# Side-chain requirements of a minibinder against a MaoC-like protein

The target was a MaoC-like domain-containing protein from the Terrabacteria group, or possibly one domain of it.

Target sequence: MAASAEFKEQVRRAFAAIQPGQRYVFRRTFTEGDMALFCGLTGDYNPYHLDETFARASWYGRRILPGLLTGSMITHIGGLLGFVATEMHFRYLKAVYPGETVTCTVTFAEKDEEQRLLSAQASFVNQDGVEVLQAWFKGFPTFIRLQAEPSP

The binding site centred on a strand running from Gln22 to Thr29. Around it lay a helix containing Gly33 and Ala36, another containing His76 and Leu80, and a loop near the C-terminus containing Leu146. The starting binder had 66 residues.

Starting sequence: GLKLIYKSEPIKNDFDGTYRRQFAFTLEDEDDDDDDNVIYLIDVDSPSDDEEEMEEIAKEEAEELL

Co-folded model of the target and the binder:
């Protein structure tokens, strides 16, 4: 299946429009419900996330969020950019507990003009100012939605 | 102040009947170069799909990130 010429030009324009240094900021408070839904969806039934008796006996003392749930915050730019990630790397620094608030900042750092890929890094900081997760990813946008349209 | 640059179509949660929209804002204050490079992403969940109300909620939440 071949993409239209219009779609290919849209992708080229989207890549050209993103500037190194562009940042996206998102903040989320994670809940017990979020954790249960994520574990159910993914099949991640690790007792560190779901078994309170097990977690209470561990060095964490409580159930902790799955690292990938926290890391998934980087996908929030998808609606704005139609972003297609080609690789993602995560470094988990500190456990995140249900009820904690994490602010994720995504920064585009480098453009590879030959491969037409963007490199980005993400920092994840909790309500106490402590970095809990680091991420690096590569990919490309397929559009830029820069202006809201009035609803009918 | 904050400028709305993106507003998604609503997504309905069939479990609880609520709607979610995603909003994105930039800061266009005092022509500051560094501030113009930040985009704030806000999700709003609501029991009704009232776009204007959800946008106002999103703007208030974005202002808390400043």
């Amino acid at each position: 299946m071949a993409a239209s010429a219009e779609f290919k030009e849209q992708v080229r324009r989207a890549f050209a429009a993103i500037q190194p240094g562009q940042r996206y900021v998102f903040r989320r408070t994670f809940t017990e419900g979020d954790m249960a839904l994520f574990c159910g969806l993914t099949g991640d039934y690790n007792p560190y996330h779901l078994d309170e008796t097990f977690a209470r006996a561990s060095w964490y003392g409580r159930r902790i969020l799955p690292g990938l749930l926290t890391g998934s915050m980087i996908t929030h730019i998808g609606g704005l950019l139609g972003f297609v990630a080609t690789e993602m790397h995560f470094r988990y620094l500190k456990a995140v507990y249900p009820g904690e608030t994490v602010t994720c900042t995504v920064t585009f750092a480098e453009k590879d003009e030959e491969q037409r890929l963007l490199s980005a890094q993400a920092s994840f900081v909790n309500q106490d100012g402590v970095e809990v997760l680091q991420a690096w990813f590569k990919g490309f946008p397929t559009f830029i939605r820069l202006q809201a349209e009035p609803s009918p | 102040g904050l400028k709305l640059i993106y507003k998604s179509e609503p997504i309905k949660n069939d479990f609880d009947g609520t709607y979610r929209r995603q909003f994105a804002f930039t800061l266009e204050d005092e022509d500051d170069d560094d501030d113009d490079n930040v985009i704030y992403l806000i999700d709003v969940d609501s029991p009704s799909d009232d776009e204007e109300e959800m946008e106002e909620i999103a703007k208030e939440e974005a202002e808390e990130l400043l």

Its fourth strand paired with the target strand through the backbones of binder Ile39 and Leu41. Binder Ile5 and Tyr6 lay against the C-terminal loop, while Glu64 and Leu65, on the binder's helix, met target Arg27. All structures and outcomes described here were computed, and none was tested experimentally.

## 1. E51Q

With E51Q, the binder's predicted affinity held roughly steady. Neither glutamate nor glutamine at this helix position made a lasting contact with the target, so the lost charge probably mattered little. The starting design was retained.

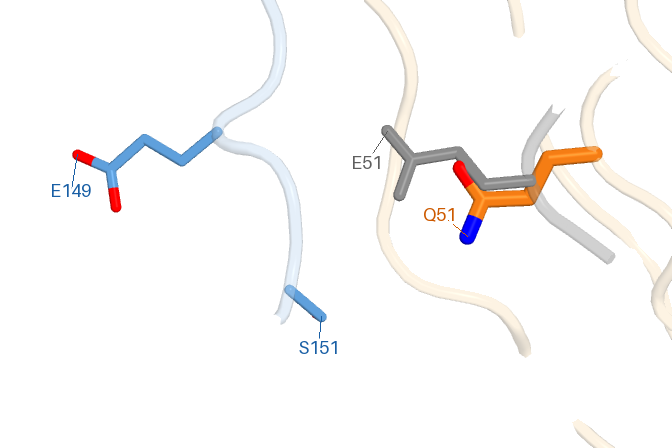
E51Q near target Glu149 and Ser151, with the old side chain in gray, the new one in orange and target residues in blue. In every panel, a dashed line is a polar contact in that particular model; only those that persist from model to model count as bonds in the text.

## 2. L41E/E64D

Given L41E/E64D, the design was expected to roughly equal the best design so far, although it could not be placed reliably on the target. Binder Leu41 had packed against target Phe26, His76 and Ile77, and Glu64 had formed a salt bridge with Arg27. Without a dependable pose, the tie was weak evidence that either contact was dispensable. Neither swap was kept.

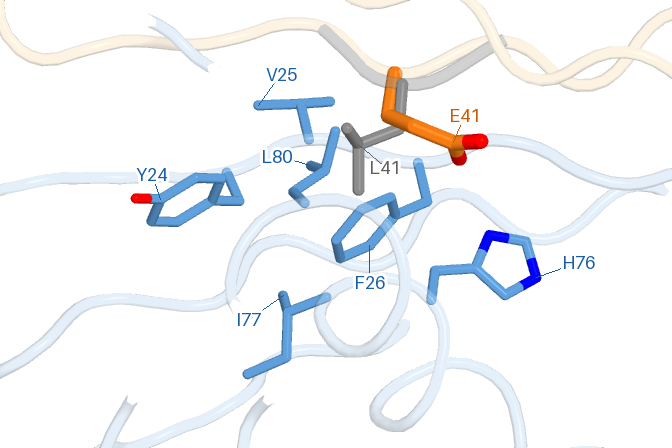
L41E beside target Phe26, His76 and Ile77.

## 3. Y6F/Q22T

Y6F/Q22T was predicted to enhance affinity, and this became the best design so far. Binder Tyr6 had hydrogen-bonded to the backbone of target Gly79 and touched Leu80 and Arg145, whereas Phe6 rested on Leu146. Binder Gln22 had bonded to the backbone of His76, a residue that Thr22 only grazed.

The pose also shifted, bringing binder Phe15 against target Gly33 and Ala36, and binder Arg20 against Arg28. These new contacts may have outweighed the lost hydrogen bonds, but neither swap could be credited alone.

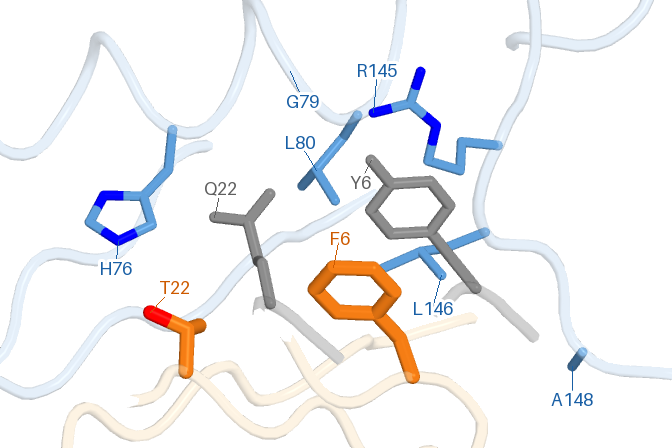
Y6F/Q22T with target His76, Gly79, Leu80, Arg145 and Leu146.

## 4. V38T/I39V

The V38T/I39V design was modelled as a better binder than the best design so far, and replaced it. Threonine resembles valine in shape but carries a hydroxyl. In the loop preceding the binder's fourth strand, Thr38 stayed against target Arg23, gained a hydrogen bond to it and reached Val25. The smaller Val39 preserved the strand pairing and the packing on Tyr24 and Leu146. The added hydrogen bond was a plausible, though unisolated, source of the gain.

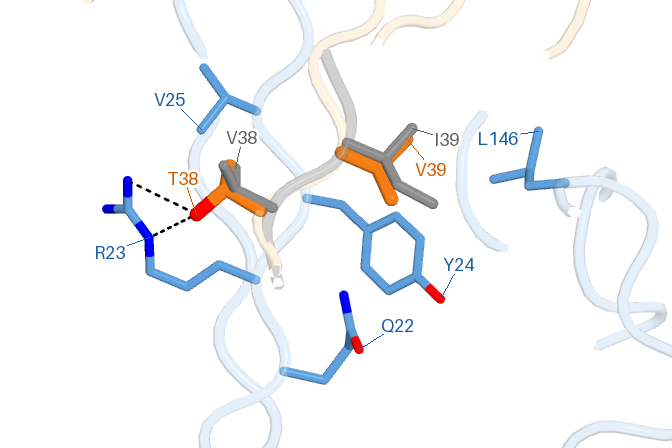
V38T/I39V along target Arg23, Tyr24, Val25 and Leu146.

## 5. T38V/L65M

The computed verdict on T38V/L65M was that it strongly destabilized binding, and it was discarded. Returning binder position 38 to valine removed the hydrogen bond to target Arg23 and the contact with Val25. On the helix, Met65 touched Val25 as well as Arg27. The result was consistent with a useful Thr38 hydroxyl, although the methionine could also have been responsible.

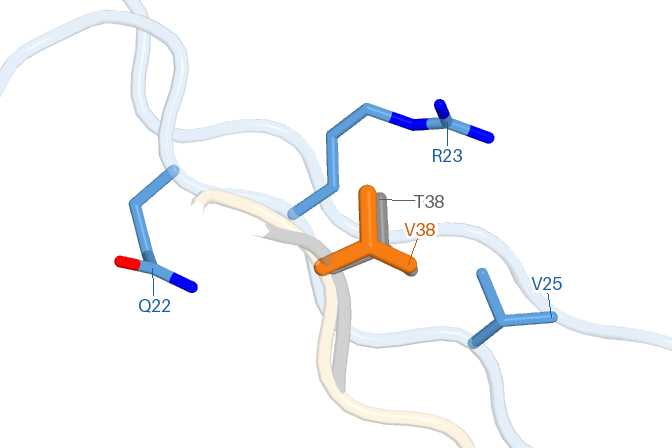
T38V beside target Gln22, Arg23 and Val25.

## 6. F15L/N37Y

According to the structural model, F15L/N37Y greatly decreased binding, and no trustworthy pose emerged. Binder Phe15 had covered target Glu32, Gly33 and Ala36, while binder Asn37 had hydrogen-bonded to target Gln22. Leucine lacks a flat ring to lay on that helix, and tyrosine lacks asparagine's compact amide, so either loop swap might have been costly. Both were dropped.

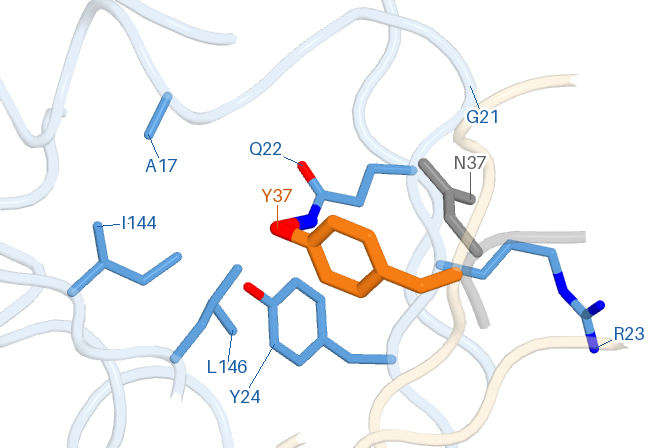
N37Y near target Gln22, Arg23 and Tyr24.

## 7. N13Y

When the binder carried N13Y, its predicted affinity fell sharply. Asn13, on its second strand, had only brushed target Thr31, Gly33, Asp34 and Leu37, and Tyr13 found no stable contact. Nearby, binder Phe15 lost its hold on Gly33 and Ala36. The asparagine was retained, and its role may have been to position the adjoining loop.

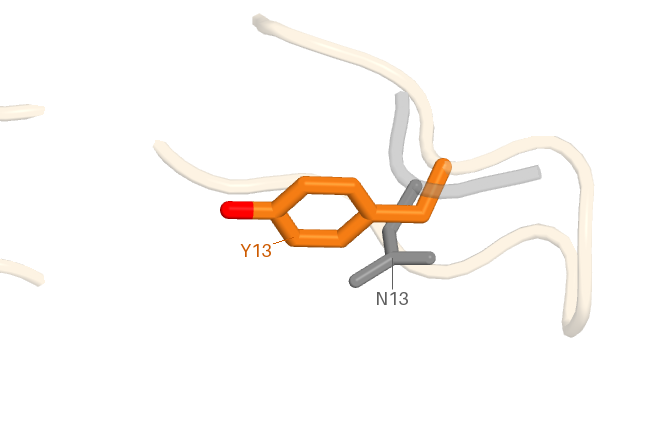
N13Y with the old binder laid onto the new pose, where no target residue is close enough to be drawn.

## 8. N13R/Y40R

Given N13R/Y40R, the design was expected to fall far short of the best design so far, and its placement was uncertain. The swaps put a long, charged side chain at binder position 13 and removed the Tyr40 ring that had rested on target Val25. Repulsion from the target strand's arginines was conceivable, but there was no reliable pose in which to check it. The design was set aside.

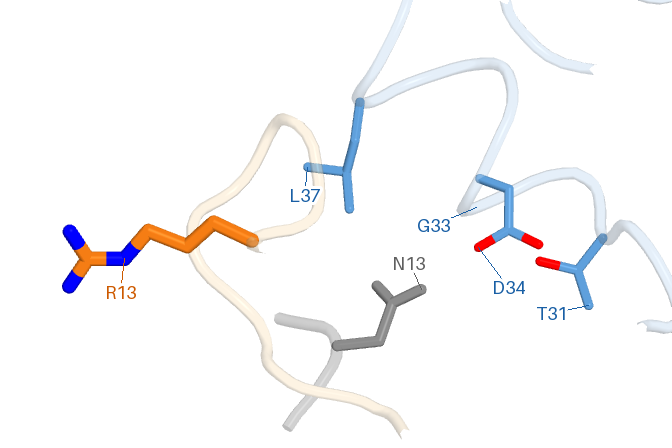
N13R near target Thr31, Gly33, Asp34 and Leu37, with the variant laid onto the earlier design's pose.

## 9. N13Y/L41F

N13Y/L41F was predicted to reduce affinity greatly and was not kept. Binder Tyr13 now reached target Leu37, but Phe15 again lost Ala36. Binder Phe41 maintained the strand pairing and the contact with Phe26, exchanging Tyr24 for Leu80. Because N13Y alone had already caused a large drop, the result said little about phenylalanine, except that it offered no rescue.

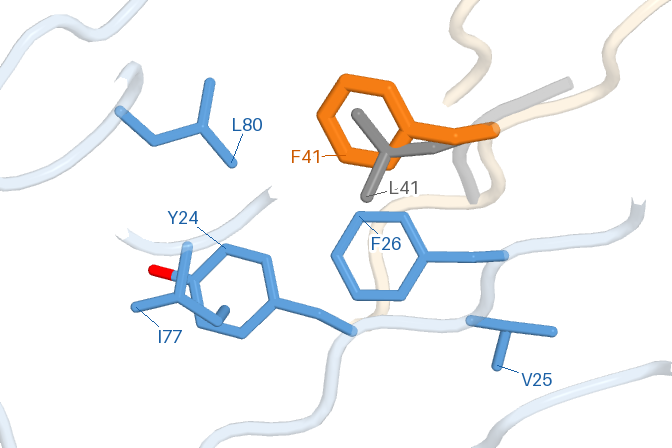
L41F among target Tyr24, Phe26, Ile77 and Leu80.

## 10. I42W

The I42W design was modelled as a far worse binder than the best design so far. On the pairing strand, Trp42 packed against target Arg27, which Ile42 had scarcely reached. However, Arg27 lost both its backbone hydrogen bond with binder Asp43 and its salt bridge with Glu64. The bulky indole apparently disturbed more useful interactions than it supplied, and isoleucine stayed.

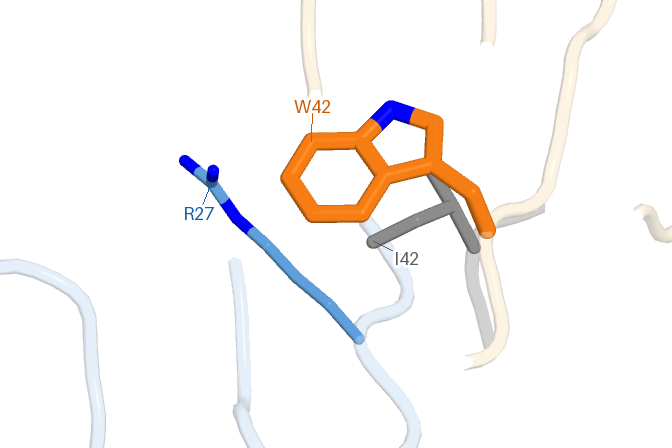
I42W beside target Arg27.

## 11. E61R

The computed verdict on E61R was roughly neutral for binding. Both side chains at this position on the binder's helix made only glancing contact with target Arg27, which probably explained why charge reversal was tolerated. Elsewhere, binder Arg20 lost a hydrogen bond to the backbone of Thr29. The best design so far stood unchanged.

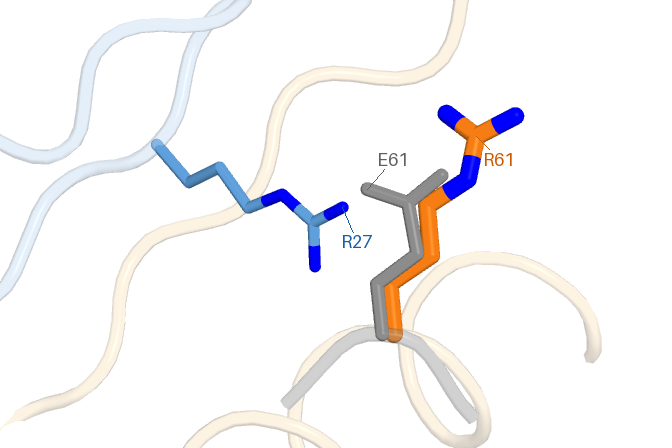
E61R near target Arg27.

## 12. L4M/L65F

According to the structural model, L4M/L65F decreased binding, so it was not adopted. Binder position 4, on the first strand, had no persistent target contact before or after. Phe65 added target Val25 to the existing Arg27 contact, but binder Phe15 left Gly33 and Ala36, and Arg20 no longer packed on Arg28. The larger ring may have tilted the binder, although its effect was not separated from that of Met4.

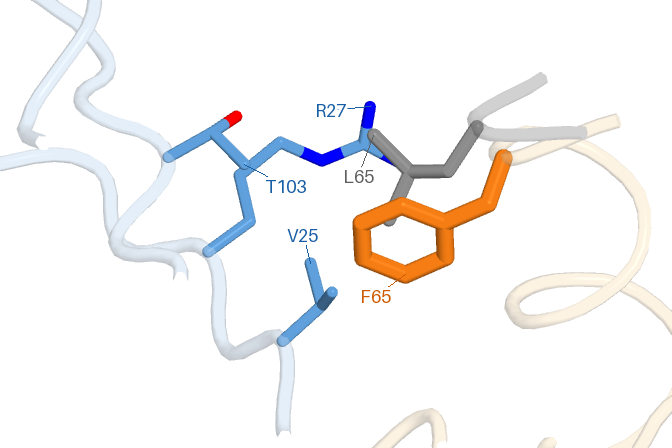
L65F with target Val25, Arg27 and Thr103.

## 13. N13V

With N13V, predicted affinity fell steeply and no dependable pose was found. Valine is close to asparagine in size, so bulk alone could not explain the losses at binder position 13. Tyrosine, arginine and valine all lack the short amide, which may have supported the local backbone conformation. Asn13 was again retained.

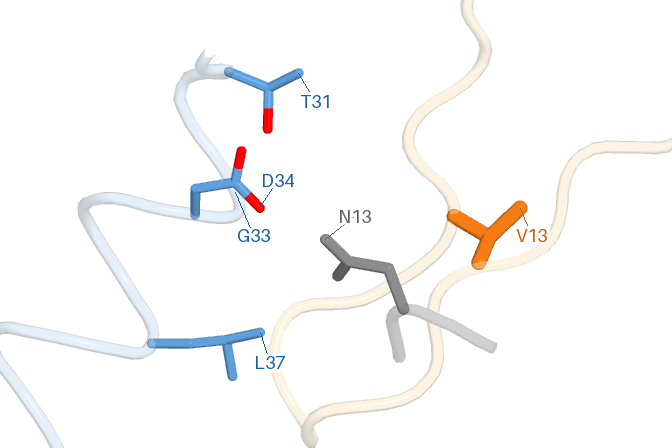
N13V near target Thr31, Gly33, Asp34 and Leu37, with the variant laid onto the earlier design's pose.

## 14. F15Y

Given F15Y, the design was expected to surpass the best design so far, and the swap was carried forward. The binder's ring remained on target Gly33 and Ala36, and touched Leu37 in place of Glu32. Such small residues leave a shallow helix surface suited to an aromatic face. No hydrogen bond from the new hydroxyl to the target appeared, so the contacts did not fully explain the gain.

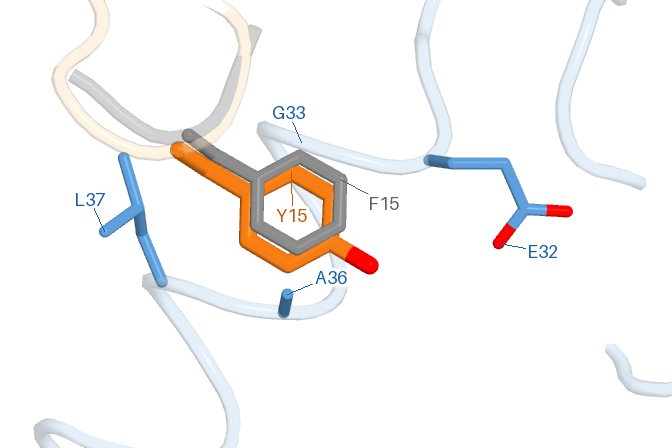
F15Y over target Glu32, Gly33, Ala36 and Leu37.

## 15. D16H

D16H was predicted to reduce affinity sharply and was discarded. In the binder's loop, His16 hydrogen-bonded to target Thr31 and packed on Gly33, both of which Asp16 had only skimmed. Meanwhile, binder Arg20 lost its packing on Arg28 and its bond to the Thr29 backbone. The new contacts seemed to come at the expense of the loop's wider fit.

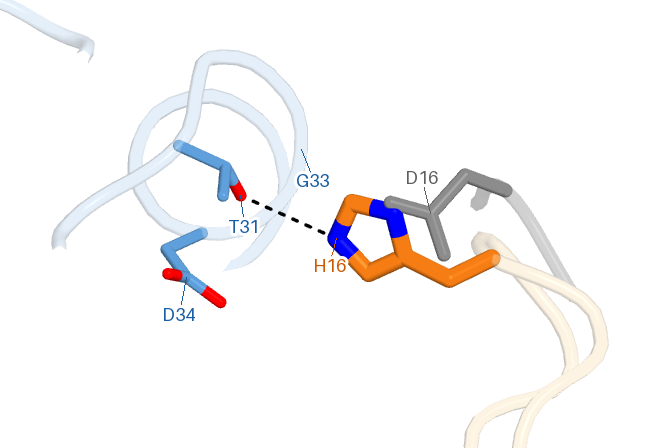
D16H beside target Thr31, Gly33 and Asp34.

## 16. F6Y/L41M

The F6Y/L41M design was modelled as a better binder, and became the best design so far. The restored binder Tyr6 touched target Leu80, Arg145 and Leu146, just as Phe6 had. Met41 kept the backbone pairing with Val25 and Arg27 and the packing on Phe26, while trading Tyr24 for Ile77. Flexible methionine may have fitted this hydrophobic patch better, but the swaps were not tried separately.

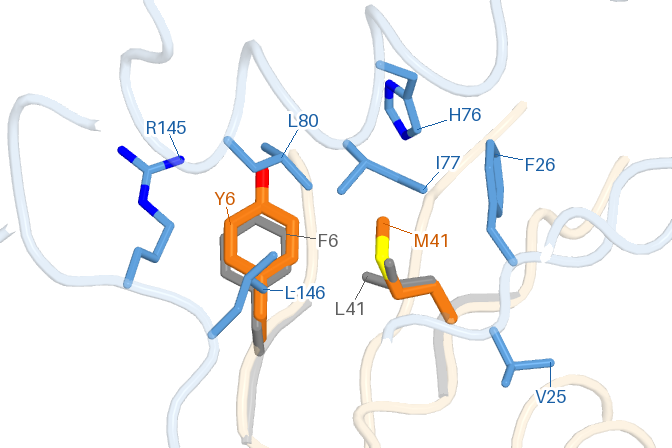
F6Y/L41M with target Phe26, Ile77, Leu80, Arg145 and Leu146.

## 17. L65E

The computed verdict on L65E was that it strongly destabilized binding, and leucine was kept. Binder Glu65 formed a salt bridge with target Arg27 and a hydrogen bond with Thr103, replacing leucine's packing on Arg27. These polar contacts perhaps failed to repay the cost of desolvating a carboxylate, especially as Glu64 already paired with that arginine.

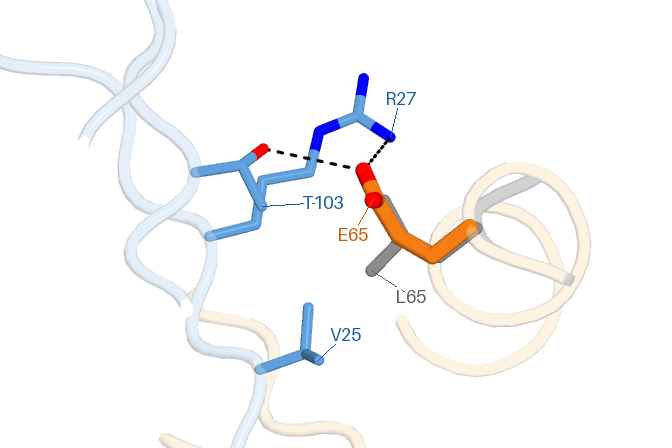
L65E with target Val25, Arg27 and Thr103.

## What the predictions favored

Design 16 was the best overall. It differed from the start by F15Y/Q22T/V38T/I39V/L41M, had a confidently modelled interface and was predicted to bind far better.

Final sequence: GLKLIYKSEPIKNDYDGTYRRTFAFTLEDEDDDDDDNTVYMIDVDSPSDDEEEMEEIAKEEAEELL

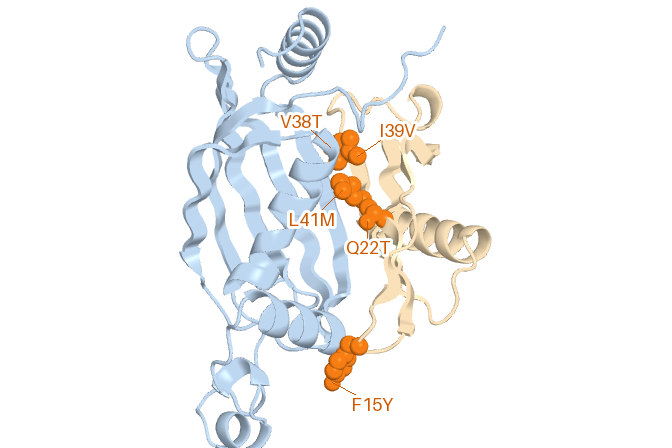
The whole final complex, with the target in pale blue, the binder in pale orange and side chains that differ from the start as orange spheres.

The predictions favored a binder strand whose Val39, Met41 and Asp43 paired with the backbone of target Arg23, Val25 and Arg27. Hydrophobic side chains suited binder positions 39 and 41, facing Tyr24 and Leu146, and Phe26 and Ile77, respectively. Small hydroxyl-bearing residues accompanied gains at positions 38 and 22, where threonines ultimately bonded to target Arg23 and His76.

Aromatic rings were favored on the flanks, with binder Tyr6 on target Leu80 and Leu146, and Tyr15 on Gly33 and Ala36. Charge pairing came from binder Arg20 with target Asp34, Asp43 with Arg28, and Glu64 with Arg27, beside which leucine remained the preferred residue at position 65.

The predictions argued against replacing binder Asn13, or introducing histidine at 16, tryptophan at 42 or glutamate at 65. The latter three swaps each created target contacts yet lowered predicted affinity, so a new contact was best judged alongside the interactions it displaced.